Side-chain replacements in a nanobody modelled against MJ0789

The target was the uncharacterized protein MJ0789 from Methanocaldococcus jannaschii.

Target sequence: MKVKIDYDYENDNLLVYKEGAKSKKTLDLDDILIDFDENGDVVGIEILNASKLFNVDKYDLLKNLIKFEAVGKITKDLITLNIKLYLLRRKKEIIKESVVKGLNTIGLKEGEVVIG

Starting nanobody, numbered sequentially along the chain: QLQLVESGGGLVQAGGSLRLSCTASGSTFLMGWFRQGPGKEREFVAYITVSGGKKYYADSVKGRFTISRDNAKNTLYLQMNSLKSEDTAVYYCAAVSVEDPDKLVWGKGTRVTVSS

Folding the sequences together gives this model.
Amino acid sequence: MKVKIDYDYENDNLLVYKEGAKSKKTLDLDDILIDFDENGDVVGIEILNASKLFNVDKYDLLKNLIKFEAVGKITKDLITLNIKLYLLRRKKEIIKESVVKGLNTIGLKEGEVVIG
Amino acid sequence: QLQLVESGGGLVQAGGSLRLSCTASGSTFLMGWFRQGPGKEREFVAYITVSGGKKYYADSVKGRFTISRDNAKNTLYLQMNSLKSEDTAVYYCAAVSVEDPDKLVWGKGTRVTVSS
Repeated sequence: MKVKIDYDYENDNLLVYKEGAKSKKTLDLDDILIDFDENGDVVGIEILNASKLFNVDKYDLLKNLIKFEAVGKITKDLITLNIKLYLLRRKKEIIKESVVKGLNTIGLKEGEVVIG
Repeated sequence: QLQLVESGGGLVQAGGSLRLSCTASGSTFLMGWFRQGPGKEREFVAYITVSGGKKYYADSVKGRFTISRDNAKNTLYLQMNSLKSEDTAVYYCAAVSVEDPDKLVWGKGTRVTVSS
């Protein structure tokens, strides 16, 4: 499925999703909303206050964001989400990372999940 | 190696209050409380993220329990109000260490007994 990236400049809200996929469960990790399908795969991620989370200008998210990757590791008790933004400034690639952790309180299937 | 030391457990009458404390020996991404009642599996109670300060509660304790953290003292608290006999359990502090972020580290637990 095709991954879409939508940045809402006014609200500083970054939405990344698989077009046409259906969400079954949503997990809130520190105001990052993660949507999972019936198989436990990530089909969407919404990042509130994205410029602040990654310490980047909103204009960079609007104009210079060229790639998004998120990798989640899910265990019985713990979810770790590593998020990478790839920005292109003056033909140079810059990578911004954030690591978000939370407890597996909703019984997500153990494994690795990826979007981007 | 991260170490967690709980205190504050005891015997309390139904309807009463109790405050648990947990001191961490190092930096954490998150801290929380779990409990294990007689003949039951360990269950999630509440957790707080260090970075965002966001608090999460099990449905069974919402409105009655309040989690908080004193960053300067590296200490987690659980204020338990309106206690019920169903709250009788060994309460465990848990945390994700910055030094070893792939595992949830557990304290030894503190016993809470709610008498009718």

All structures and effects were predicted by computation, and none was measured experimentally.

The first mutant carried V96->M, at a binder valine that rested against target L78. It ranked lower than the parent and was discarded. No reliable binding geometry emerged, so contacts could not explain the loss.

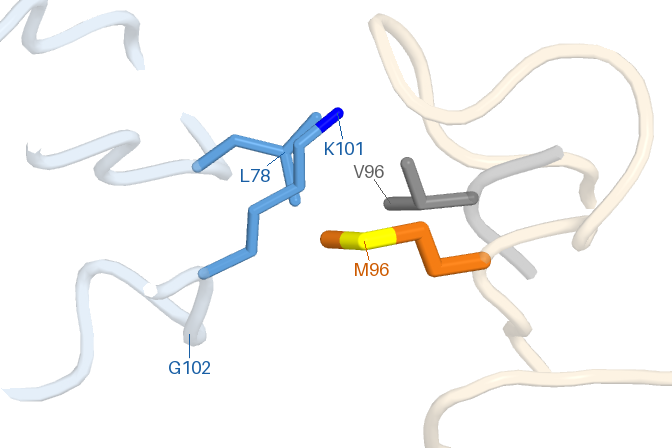
V96->M near target L78, K101 and G102, with the old side chain gray, the new one orange and target residues blue. In every panel, a dashed line is a polar contact in that particular model; the text follows the consensus of the predictions, so the two can differ.

K54->N replaced a lysine that formed salt bridges with target D28 and D31 and lay against D30. The change was predicted to be neutral and was not kept. The asparagine hydrogen-bonded to target D30, as did binder S51, which may have offset the lost charge pairs.

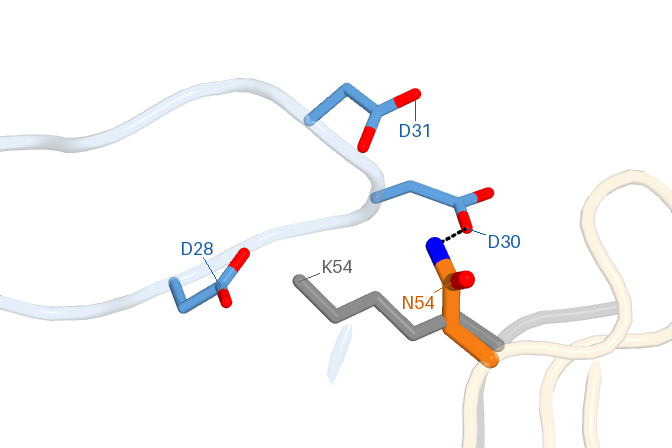
K54->N with target D28, D30 and D31.

L30->Y altered a leucine that packed along the target strand at K101, G102 and L103. The modelled interaction became much weaker, and leucine was retained. The mutant could not be placed with confidence; possibly the strand left too little room for an aromatic ring.

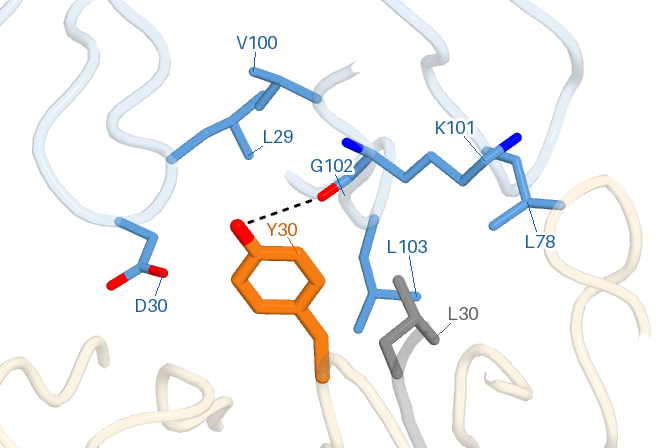
L30->Y amid target residues including K101, G102 and L103.

V96->L enlarged the valine beside target L78. This mutant ranked about level with the parent and was not adopted. Leucine reached target K101 as well as L78, but binder T49 lost its hydrogen bond to target D30, so gains and losses may have cancelled.

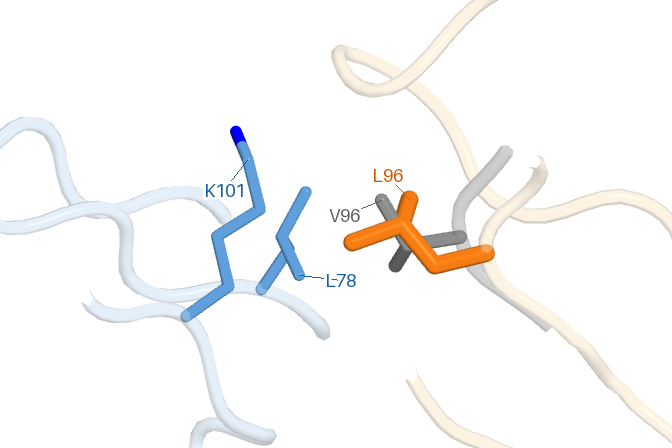
V96->L beside target L78 and K101.

Y47->W replaced a tyrosine that covered target G102, L103 and T105 and hydrogen-bonded to the L103 backbone. It was expected to reduce affinity and was rejected. Tryptophan touched target L29, G102 and L103, but lacked both the T105 contact and the backbone bond, suggesting that a larger ring could not substitute for the tyrosine hydroxyl.

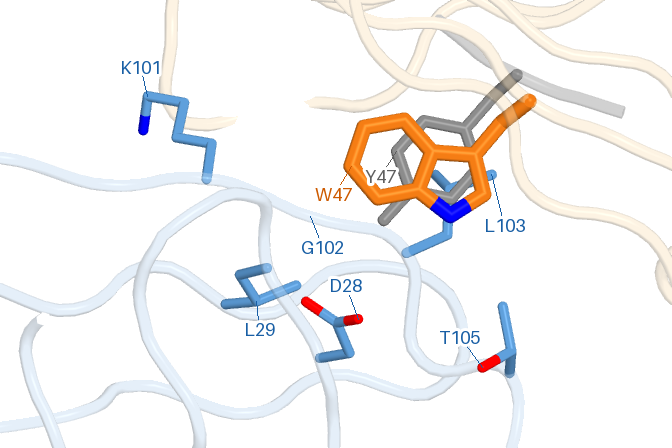
Y47->W with target L29, G102, L103 and T105.

S51->H, K54->H and D102->L were introduced together. In the parent, S51 had no persistent partner, K54 paired with target D28 and D31, and D102 grazed target L78. The combination was inferior by the score and was dropped. H54 hydrogen-bonded to target D30 without restoring the salt bridges, while H51 and L102 made only marginal contact. The loss could not be assigned to any one replacement.

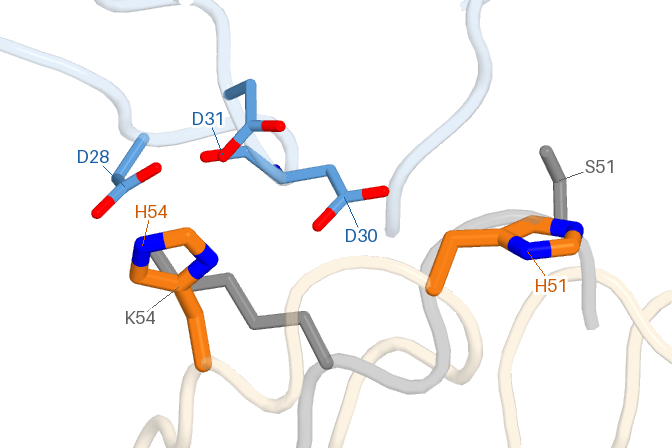
K54->H and S51->H near target D28, D30 and D31.

S51->R placed a long, cationic side chain where serine had made no lasting contact. It was expected to enhance affinity greatly, and this mutant became the parent. Arginine formed a salt bridge with target D30, hydrogen-bonded to its backbone and reached target L53, while binder Y56 gained a hydrogen bond to target D28. Its length and charge probably let it engage an acidic loop that serine could scarcely reach.

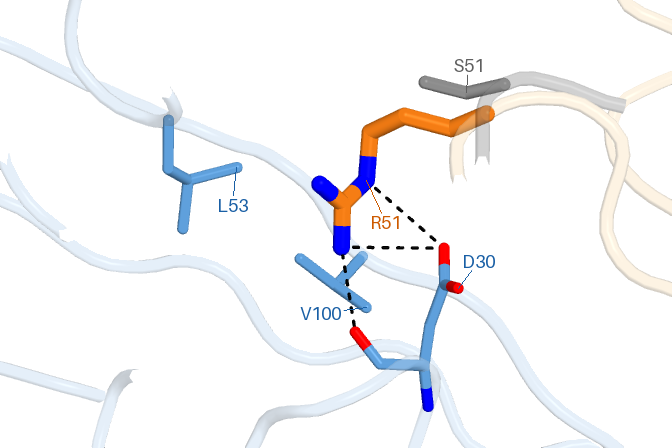
S51->R with target D30, L53 and V100.

T49->N changed a threonine that both touched and hydrogen-bonded to target D30. The replacement was predicted to be deleterious, and threonine stayed. Asparagine only skimmed target D30 and K101, and binder Y47 and R51 lost their bonds to the target backbone. The compact threonine may have helped these neighbours to seat.

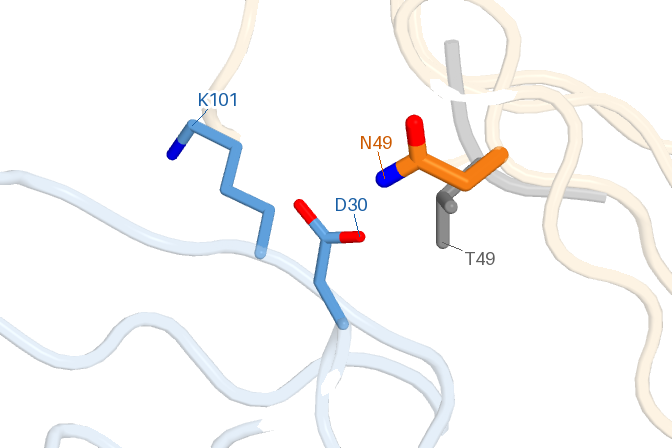
T49->N near target D30 and K101.

Another mutant combined T28->Y, F29->L and R51->S. Binder T28 had no stable contact, F29 leaned on target K101, and R51 engaged target D30 and L53. It ranked far lower and was set aside. Y28 found no partner, binder L29 hardly met K101, and S51 offered D30 only a hydrogen bond. Given the earlier effect of S51->R, removal of the arginine was the likeliest cause, although it was not isolated here.

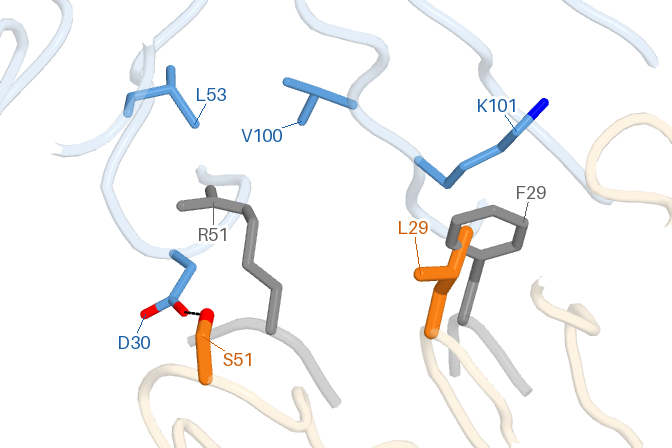
R51->S and F29->L with target D30, L53, V100 and K101.

K54->N was then tested in the R51 background, where the lysine still bridged to target D28 and D31. The modelled interaction grew stronger, and the replacement was carried forward. N54 hydrogen-bonded to target D30 and D31. With R51 supplying positive charge nearby, a short neutral amide may have suited the loop better than lysine, which would explain why the same change had earlier made no difference.

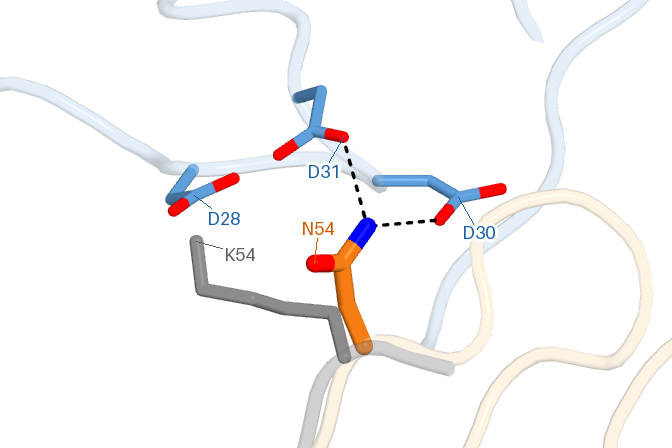
K54->N beside target D28, D30 and D31.

F29->D exchanged the ring lying against target K101 for a carboxylate. The predicted effect was neutral, and the parent was unchanged. Aspartate formed a salt bridge with K101, but the backbone of binder P101 lost its hydrogen bond to that lysine, perhaps an even trade.

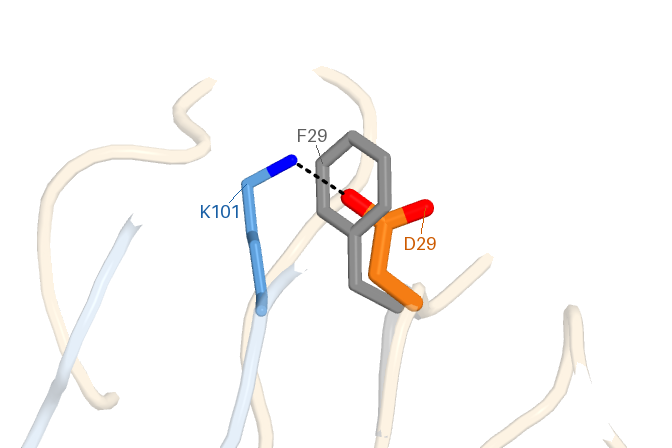
F29->D next to target K101.

R51->V shortened the side chain that bonded to target D30 and touched L53. It was expected to reduce affinity sharply and was not retained. Valine made no sustained contact, and the backbone bond from binder G52 to D30 also disappeared, consistent with a need for reach and polar bonding at position 51.

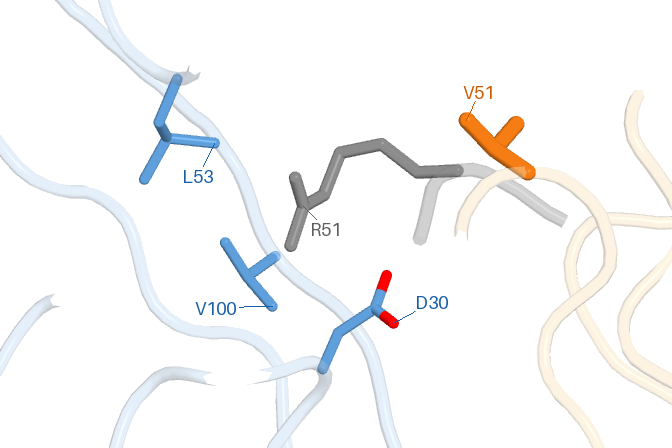
R51->V with target D30, L53 and V100.

R51->K, N54->K and K103->E were applied jointly. R51 had engaged target D30 and L53, N54 had bonded to target D30 and D31, and K103 had brushed target L78. The mutant was far inferior by the score and was discarded. K54 regained its salt bridges and E103 remained peripheral, but K51 held no steady contact. Positive charge alone thus seemed insufficient at position 51, though the effects could not be separated.

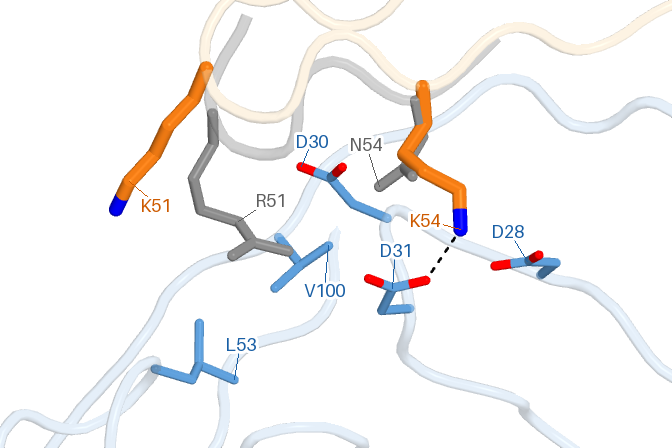
N54->K and R51->K near target D28, D30, D31 and L53.

Y47->V removed the ring that spanned target G102, L103 and T105 and bonded to the L103 backbone. It was predicted to be strongly deleterious, so tyrosine was kept. No dependable complex was obtained; presumably valine supplied neither the broad surface nor the hydroxyl.

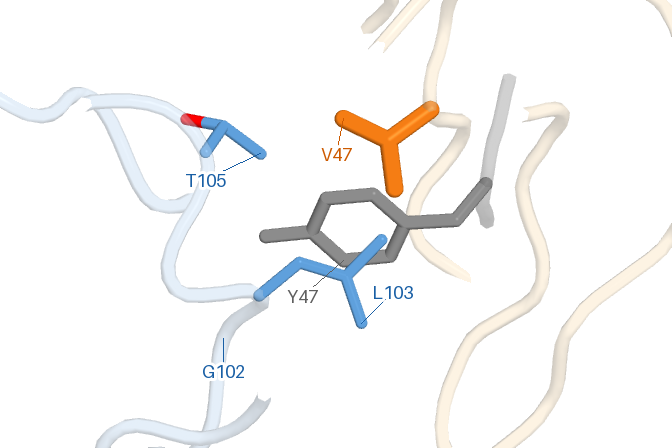
Y47->V with target G102, L103 and T105.

G52->N, K55->I and V96->L were examined in one mutant. G52 had bonded to target D30 through its backbone, K55 had no regular partner, and V96 touched target L78. The mutant ranked slightly higher, and all three replacements entered the parent. N52 hydrogen-bonded to target D31 and the D30 backbone, L96 added contact with target K101, and I55 stayed disengaged. Either the new bonds or the extra packing could have contributed.

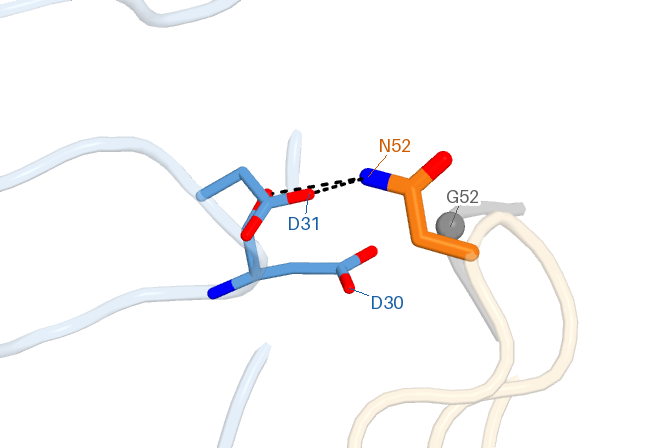
G52->N beside target D30 and D31.

N54->Y replaced the amide that hydrogen-bonded to target D30 and D31. The modelled interaction weakened greatly, and asparagine remained. Tyrosine kept a bond to D31 but merely lay against D30, while binder Y47 and R51 lost their bonds to the target backbone. Its bulk probably disturbed the fit beyond its own site.

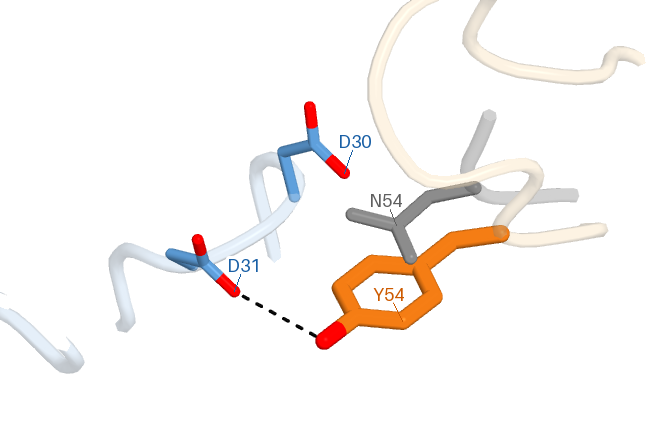
N54->Y with target D30 and D31.

F29->L was tested alone, at a phenylalanine that by now only grazed target K101. It was predicted to be slightly beneficial and was adopted. Leucine touched K101 just as lightly, so the contacts did not account for the gain.

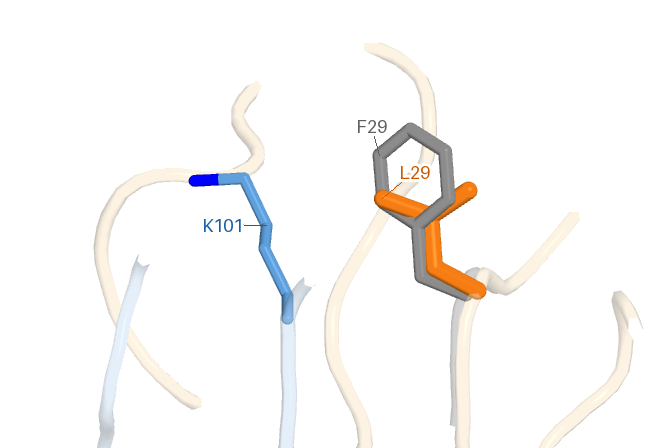
F29->L near target K101.

N52->F replaced the asparagine that bonded to target D31 and the D30 backbone. It ranked lower than the parent and was rejected. Phenylalanine packed against target D30 and L53, while binder R51 gave up its bonds to D30 for others to target S98 and V99. The ring apparently diverted the arginine as well as removing the amide's bonds.

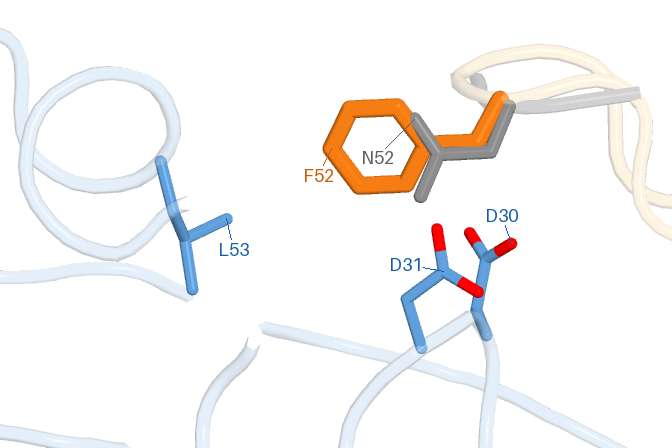
N52->F with target D30, D31 and L53.

The best design overall carried F29->L, S51->R, G52->N, K54->N, K55->I and V96->L. It ranked far higher than the starting nanobody, and its interface was predicted with confidence.

Final sequence: QLQLVESGGGLVQAGGSLRLSCTASGSTLLMGWFRQGPGKEREFVAYITVRNGNIYYADSVKGRFTISRDNAKNTLYLQMNSLKSEDTAVYYCAALSVEDPDKLVWGKGTRVTVSS

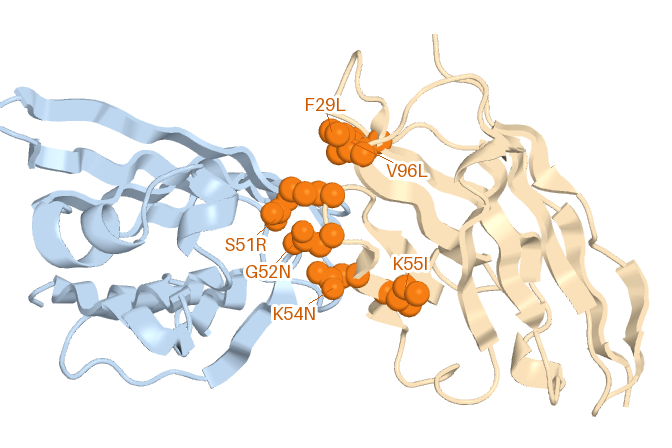
The final complex, with the target pale blue, the binder pale orange and side chains that differ from the start as orange spheres.

Taken together, the predictions favored a binder that met the acidic target residues D28, D30 and D31 with an arginine surrounded by neutral hydrogen-bonding groups. Binder R51 gave the largest predicted gain, and mutants with serine, valine or lysine in its place ranked far lower. Around it, the compact polar residues T49, N52 and N54 were preferred, accompanied by Y56, which was never varied. Asparagine at 49, phenylalanine at 52 and tyrosine at 54 were disfavored.

Along the target segment from K101 to T105, the predictions favored keeping binder L30 and Y47, the latter combining a ring with a bond to the target backbone. Tyrosine at 30 and tryptophan or valine at 47 were changes to avoid. Binder F34, F44 and L104, all untested, completed the hydrophobic contact around target L103. Beside target L78, binder position 96 accepted valine or leucine but not methionine, whereas position 29 tolerated aromatic, aliphatic and acidic side chains with little change in the modelled interaction.